Side-chain substitutions in a nanobody designed against a GIY-YIG nuclease

The starting design is a nanobody (VHH) modelled against a largely helical face of a GIY-YIG nuclease from Pseudomonadota, whose sequence here may represent a single domain.

Target: MKRQPTVYILASKGNGTLYTGVTSDLVKRVWQHREELAEGFTKKYSVKTLVWFEQHSTMETAITSEKLIKNWKRAWKIRLIKESNPEWRDLYQEIL

Starting design: QVQLQESGGGLVQPGGSLRLSCAASGRTFSIFAMGWFRQAPGKGREFVASIGLIERTTDYTDSVKGRFTISRDNAKNTMYLQMNNLKPEDTATYYCARGRGLAATSSEEKYRHWGQGTQVTVSS

A model of the two together, with the target as the first chain:
């Protein structure tokens, strides 16, 4: 896929622990999470499966979206994920 | 389940105005992008306008810029299309659609749920 500003959600498993992030290079960033090369929450809790993402035209819009999603109730995050990915599939192969 | 109901279509003279409404039922209207598409007789469905979760993120097809305005009222679960200075070329069935994500987009495949359509006819 093209490199663009992207907001994304990782999960530890289907309906598991969630992490929201933003990046300008989704493939590289998800690879880093999958290899546990990024320190912090995702490494500590093995939150590395890409379950949702959205490309944006600007980094400003992507960051704003990331901040909004981070403040959502868990139920809203799950609804967002399941709208496009009801089976909680690992989307990594689809972005390569 | 999400259901979308368009209203506000009708017959109007060139130069006239109409306001379309799209009432959404079901969960989480306020977190998804919304859009308007239209289909004239004998043609494919084309993008008209979209509005994202972030209010300032709107997109319009070139032929309607400056004449049409998309808006949303999340408290009422309703999206609107204000159509001014209507032209015969605007004659079509207008469909509202709810996106799979947050961002305004012209890409039809990004919309999961669709209304039944409302007819707009611009004629003398």
């Amino acid at each position: 896929m093209k490199r663009q500003p992207t907001v994304y959600i990782l999960a530890s498993k289907g309906n598991g622990t969630l992490y929201t992030g933003v990046t300008s290079d989704l493939v590289k960033r998800v690879w880093q999470h999958r290899e546990e090369l990024a320190e912090g929450f995702t490494k500590k809790y093995s939150v590395k499966t890409l379950v949702w993402f959205e490309q944006h035209s600007t980094m400003e819009t992507a960051i704003t979206s990331e901040k909004l999603i981070k403040n959502w109730k868990r139920a809203w995050k799950i609804r967002l994920i399941k709208e496009s990915n009801p089976e909680w599939r690992d989307l990594y192969q689809e972005i390569l | 389940q999400v259901q979308l109901q368009e209203s506000g279509g009708g017959l109007v003279q060139p130069g006239g105005s109409l306001r379309l409404s799209c009432a959404a039922s079901g969960r989480t209207f306020s977190i998804f992008a919304m859009g308007w598409f239209r289909q004239a007789p004998g043609k494919g469905r084309e993008f008209v306008a979209s509005i994202g979760l972030i209010e300032r993120t709107t997109d319009y097809t070139d032929s309607v810029k400056g004449r049409f305005t998309i808006s949303r009222d999340n408290a009422k679960n309703t999206m609107y299309l204000q159509m001014n200075n209507l032209k015969p070329e605007d004659t079509a069935t207008y469909y509202c659609a709810r996106g799979r994500g947050l961002a305004a987009t012209s890409s039809e495949e990004k919309y999961r749920h669709w209304g039944q359509g409302t007819q707009v006819t611009v004629s003398s």

Numbering is sequential along each chain and follows no antibody scheme. All structures and effects on binding are computed, and none is measured.

In the binder's CDR1, R27 and T28 lie against target R79, I31 against target W72 and W76, and F32 against target L80 and E83. In CDR2, L53 and I54 cover target L68, with I54 also touching target T64. In CDR3, L102 sits among target W52, I69, W72 and L80, and the backbone at positions 102 and 103 hydrogen-bonds to target E54. Binder R98, R112 and H113 converge on target E83.

Each variant is built on and compared with the template, the best design up to that point. All substitutions are in the binder.

1. Under L53N+R98N, predicted binding to the target is worse. In the template, L53 packs against target L68 and R98 forms a salt bridge with target E83. The variant cannot be placed with confidence, so its contacts are unknown. Asparagine offers neither leucine's nonpolar surface nor arginine's charge, and either loss could be responsible. The template is retained.

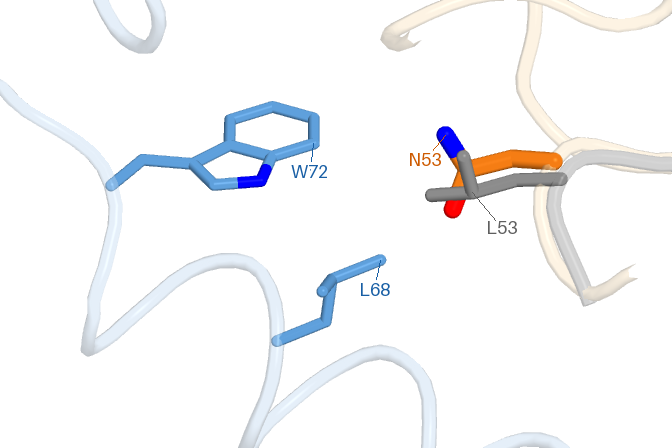
L53N near target L68 and W72, with the old side chain in gray, the new one in orange and target residues in blue. These views use one predicted model apiece and draw its polar contacts as dashes; a bond that most other predictions lack is treated as absent in the text.

2. Effect on affinity, R27L+A103K: none expected. Leucine at 27 removes a positive charge from beside target R79, but also gives up the packing there. K103 keeps the backbone hydrogen bond to target E54, adds one to the backbone of target Q55 and reaches target H56, while binder I54 gains target S65. These exchanges may offset one another or simply matter little. The template is unchanged.

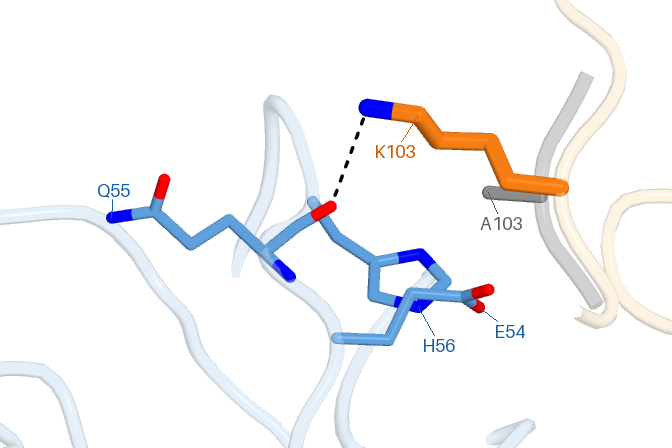
A103K with target E54, Q55 and H56.

3. The binder is altered by R27K+T28W. Its modelled grip on the target stays about as it was. Unlike arginine, K27 makes no lasting contact with the target. W28 spreads across target A75, W76 and R79, where threonine meets only R79. A large ring therefore fits at this edge of CDR1, although the pair brings no net gain and is not carried forward.

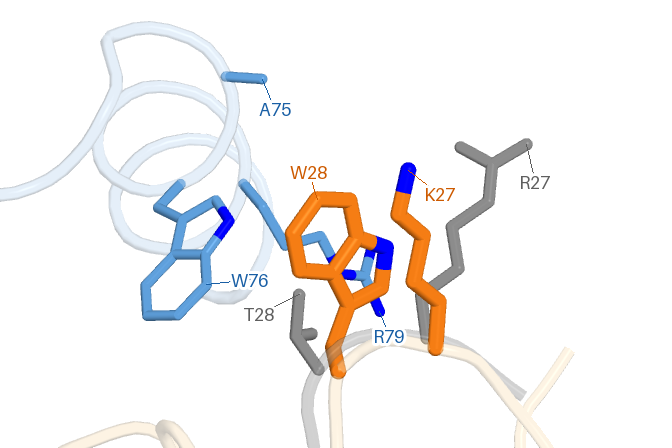
R27K+T28W with target A75, W76 and R79.

4. For binding to the target, R98H+G101H is predicted to be very harmful. No reliable pose emerges. Histidine is shorter than arginine and mostly uncharged, making it a poor replacement in the salt bridge from R98 to target E83. G101 only grazes target E54 and L80, and a ring there might crowd the interface or strain the loop. Both explanations are inferences, and the template stands.

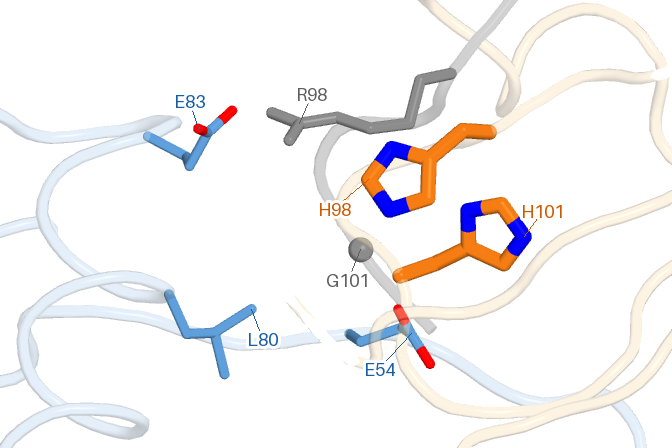
R98H+G101H with target E54, L80 and E83.

5. L53I+L102T appears strongly beneficial to predicted binding. I53 keeps target L68 and also reaches target W72, suggesting that its branched shape suits this nonpolar patch. T102 gives up leucine's packing against target W52, I69 and W72, but retains target L80 and supplements the backbone hydrogen bond to target E54 with another. Binder F32 gains target R79, and binder I54 gains target S65. The two contributions cannot be separated, and the variant becomes the template.

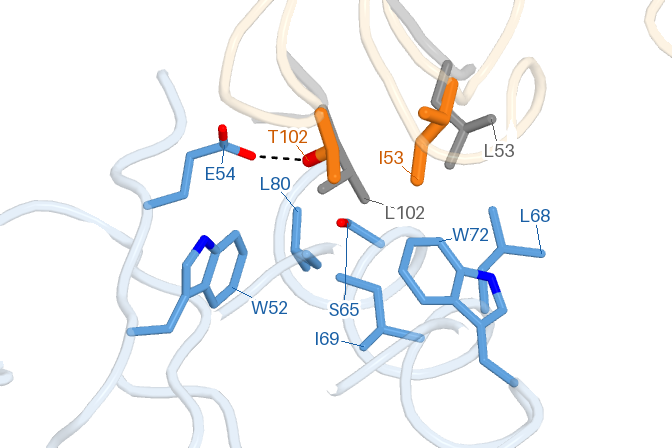
L53I+L102T with target W52, E54, L68, I69, W72 and L80.

6. Under R100L+T102L, computed binding is better. R100 only brushes the target, whereas L100 packs against target E83 and S84. The restored L102 loses threonine's extra hydrogen bond but fills the hydrophobic pocket lined by target W52, S65, I69, W72 and L80. Elsewhere, binder I54 gains target T61, binder R98 is no longer close to the like charge of target R79, and binder R112 loses its salt bridge to target E83. Fuller nonpolar packing plausibly explains the gain. This variant, equivalent to the start plus L53I+R100L, is the new template.

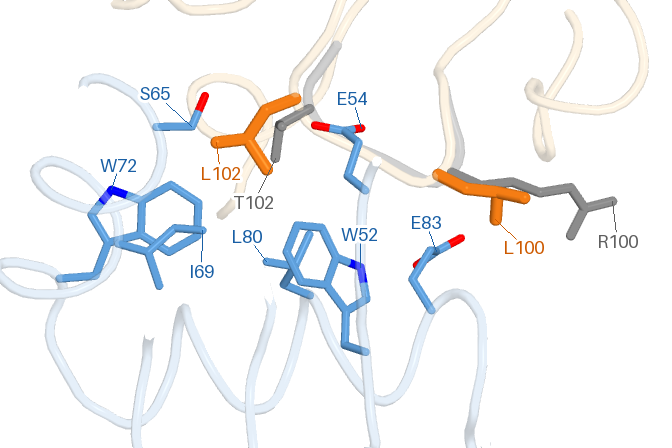
R100L+T102L with target W52, I69, W72, L80 and E83.

7. Effect on affinity, A103I+T105L: none expected. I103 packs against target E54 and H56 but lacks alanine's backbone hydrogen bond to E54. Position 105 stays clear of the target as either threonine or leucine. Binder I31 picks up target L80, while binder L100 loses target S84. Extra hydrophobic bulk on this stretch of CDR3 seems to offer little, and neither substitution is kept.

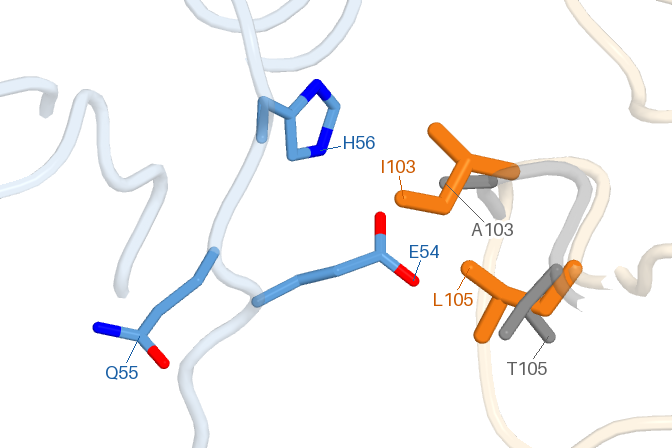
A103I+T105L with target E54, Q55 and H56.

8. The binder is altered by I31V+I54V. Its predicted grip is thereby loosened. Each side chain becomes one carbon smaller. V31 still meets target W72 and W76 but exchanges target R79 for L80, and V54 keeps target T64 and S65 but no longer reaches T61. Valine probably fills one or both sites less completely, and the template keeps its isoleucines.

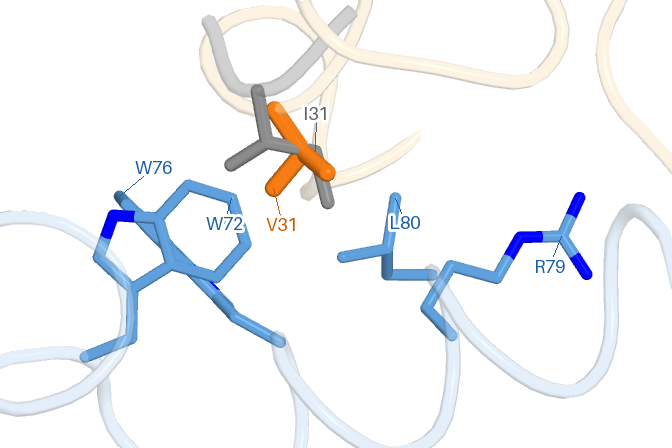
I31V with target W72, W76, R79 and L80.

9. For modelled binding, I31Y+F32L is very harmful. Y31 touches only target W72, losing W76 and R79. L32 merely skims target L80, where phenylalanine spans target R79, L80 and E83. Binder F29 now meets target R79, but binder T28 loses it and binder I53 loses target W72. The original arrangement of an aliphatic residue followed by a ring seems to match this helix better than the reverse, and it is retained.

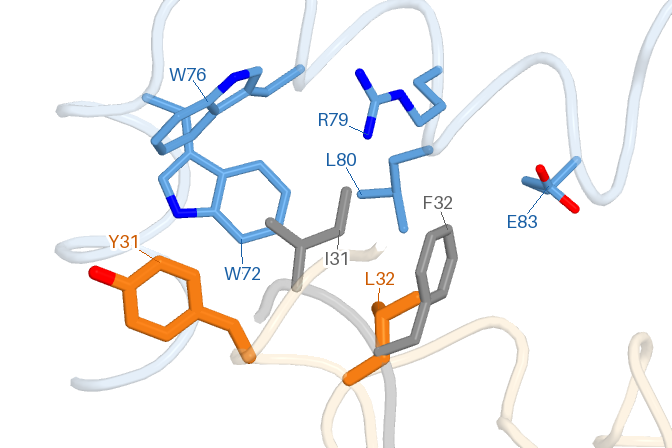
I31Y+F32L with target W72, W76, R79, L80 and E83.

10. R98E+R112S appears strongly detrimental to predicted binding. E98 replaces the salt bridge to target E83 with a negative charge beside that same carboxylate. S112 still hydrogen-bonds to target E83, although arginine's bond to its backbone is gone. Binder I54 also loses target T61, and binder L102 loses target L80. Charge repulsion is a likely cause, but it is not tested alone. The template stays.

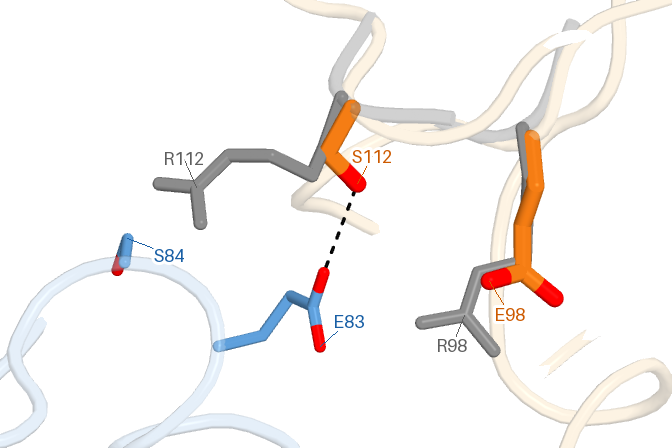
R98E+R112S with target E83 and S84.

11. Under S30G+I54R, binding is expected to be worse. Glycine removes serine's marginal contact with target W76. R54 keeps target T64 and reaches L68 but leaves T61 and S65. Binder I53 loses target W72, while binder I31 gains target L80. A long, charged side chain may sit poorly on this uncharged patch, and glycine may also make CDR1 more flexible. Neither substitution is adopted.

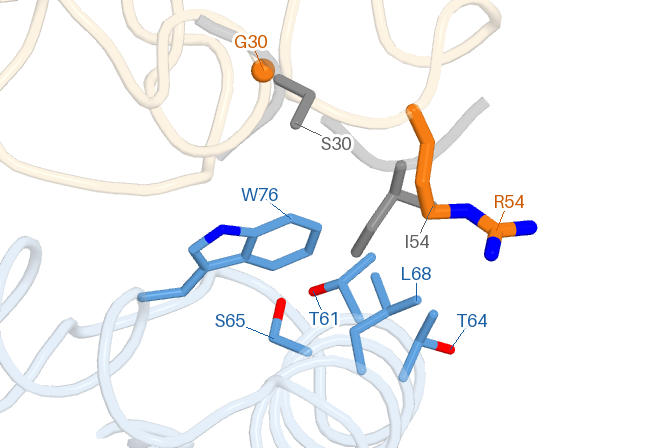
S30G+I54R with target T61, T64, S65, L68 and W76.

12. Predicted effect on affinity, T28Y+S30R: beneficial. Y28 keeps threonine's contact with target R79 and adds target W76. R30 packs against that same tryptophan, which serine scarcely reaches. Both aromatic rings and arginine side chains can lie favorably against an indole, so better coverage of target W76 is a reasonable explanation. Since W28 also reaches it in variant 3 without a net gain, the ring at 28 cannot be given the credit alone. The variant becomes the template.

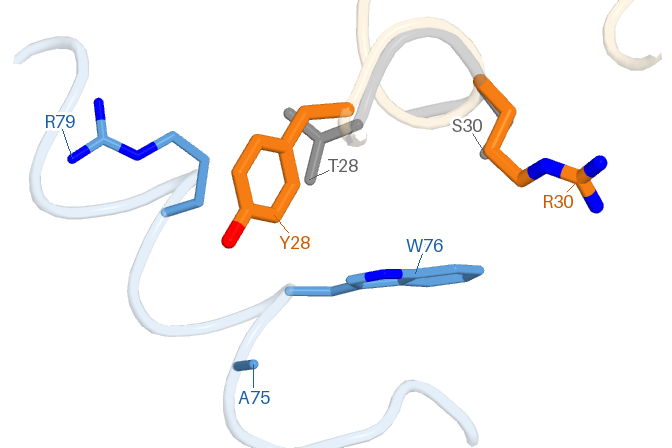
T28Y+S30R with target A75, W76 and R79.

13. The binder is altered by R30H+I31L. Its computed grip is essentially unchanged. H30 packs against target W76 as arginine does, and L31 meets target W72, W76 and R79 as isoleucine does. This suggests that position 30 needs reach more than a full positive charge, and that position 31 accepts either aliphatic isomer. The template remains in place.

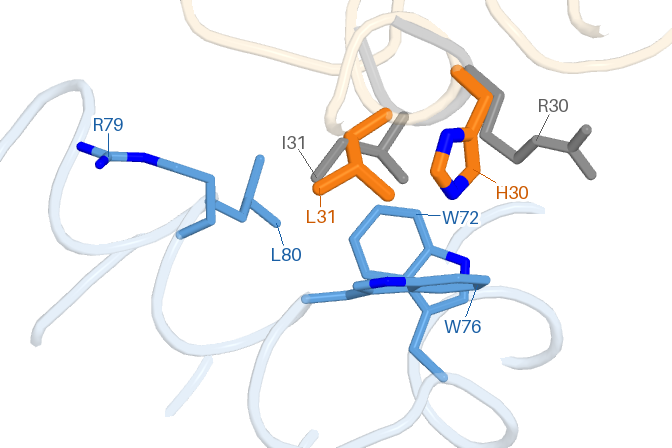
R30H+I31L with target W72, W76, R79 and L80.

14. For binding to the target, R30G+L100F is predicted to be harmful. G30 loses the packing against target W76. F100 touches target E83 and S84 just as leucine does, so the larger ring finds no new partner. The lost tryptophan contact is the more visible cause, although a poorer fit at 100 is also possible. The template is retained.

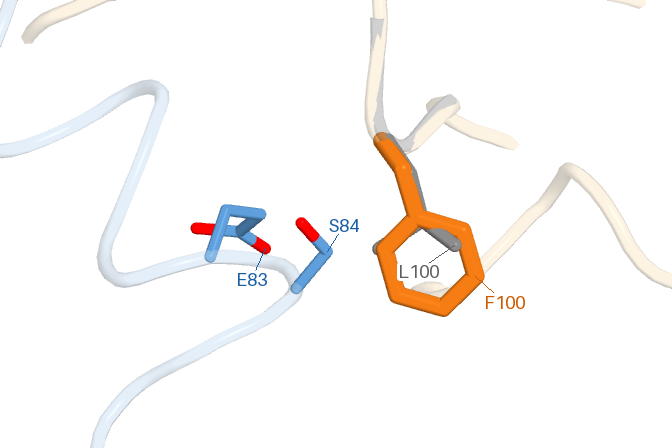
L100F with target E83 and S84.

15. F32Y+L102R appears strongly detrimental to modelled binding. The variant has no dependable pose from which to read contacts. Arginine at 102 would bring a charge into the largely hydrophobic pocket around target W52, I69, W72 and L80, which is probably costly. Tyrosine adds a hydroxyl to a ring already lying against target R79, L80 and E83, and may contribute too. Neither is carried forward.

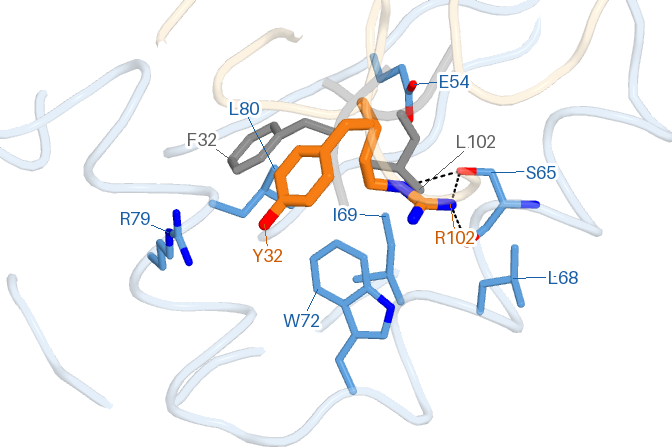
F32Y+L102R with target E54, I69, W72, R79 and L80.

16. Under F32S+I54W, predicted binding is much worse. S32 makes no stable contact in place of phenylalanine's packing on target R79, L80 and E83. Binder Y28 also loses target W76, and binder L100 loses target E83 and S84. W54 keeps target T61, T64 and S65 and adds L68, and binder L102 gains target E54, but these do not compensate. The losses cluster around the missing ring at 32, suggesting that it supports its neighbors, though W54 could also displace them. The template stands.

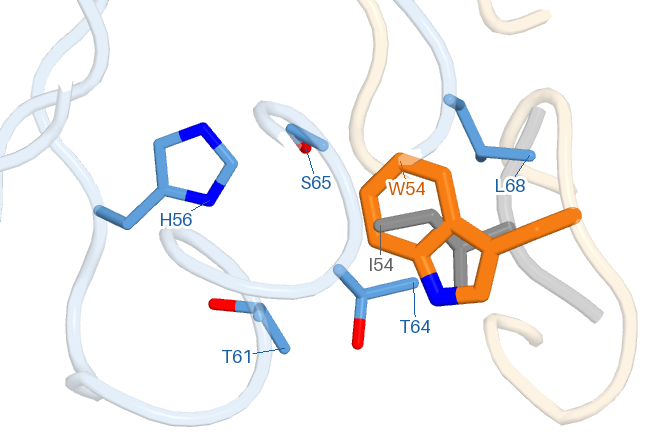
I54W with target H56, T61, T64, S65 and L68.

17. Expected effect on affinity, L102T+R112L: strongly detrimental. The binder shifts to a different pose. T102 leaves leucine's pocket, instead packing and pairing backbones with target F53 and hydrogen-bonding to target S84. L112 loses arginine's hydrogen bond to the backbone of target E83 and only grazes target Q4. Because T102 is compatible with the original pose in variant 5, the shift may reflect the loss of R112 or the weakening of both sites together. The template is kept.

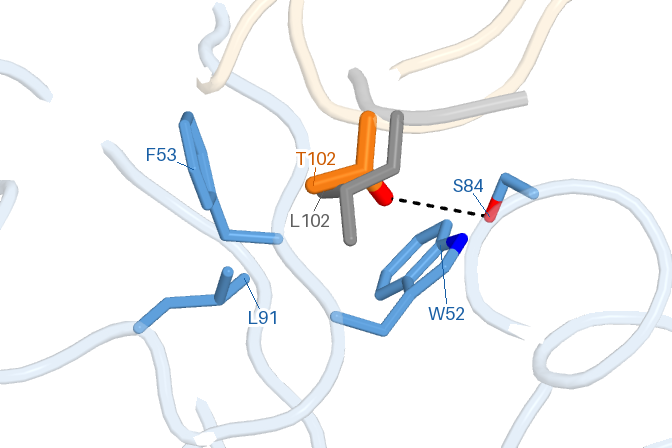
L102T with target W52, F53, S84 and L91, the previous binder being laid onto the new pose.

The best design overall is variant 12, which differs from the start by T28Y+S30R+L53I+R100L. Its interface is modelled with confidence, and its predicted binding is much better than that of the starting design.

Final design: QVQLQESGGGLVQPGGSLRLSCAASGRYFRIFAMGWFRQAPGKGREFVASIGIIERTTDYTDSVKGRFTISRDNAKNTMYLQMNNLKPEDTATYYCARGLGLAATSSEEKYRHWGQGTQVTVSS

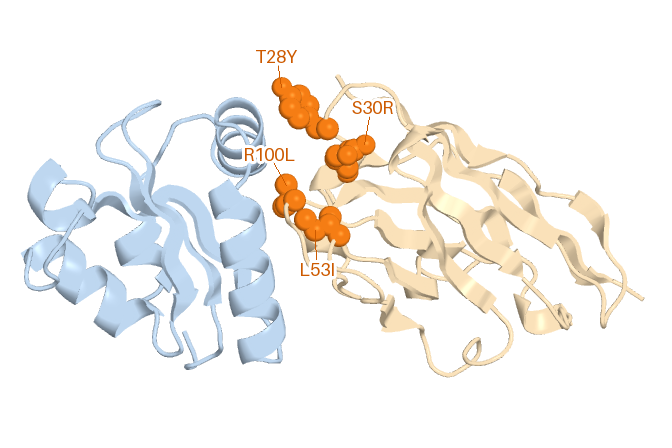
The whole final complex, with the target in pale blue, the binder in pale orange and the side chains that differ from the start as orange spheres.

The predictions favor broad nonpolar coverage of this target, combined with polar contacts at target E83 and E54. Because substitutions come in pairs, the preferences at single positions are inferred. Leucine at binder position 102 suits the pocket formed by target W52, I69, W72 and L80, while the backbone at 102 and 103 bonds to target E54. Threonine at 102 is workable in one setting. Phenylalanine is favored at 32, over target R79, L80 and E83, with isoleucine or leucine at 31 against target W72 and W76. Tyrosine at 28, together with a side chain of sufficient reach at 30, extends the coverage of target W76. Isoleucines at 53 and 54 suit the surface running from target T61 to W72. Around target E83, the models favor arginine at 98 and 112 and leucine at 100, with H113, never varied, supplying a further hydrogen bond.

The predictions argue against removing or reversing the charge at 98, replacing R112 or F32, putting a charge at 102 or 54, adding bulk at 101, placing tyrosine at 31, shortening 31 and 54 together, and using glycine at 30. The substitutions tried at 27, 103 and 105 make little net difference to modelled binding.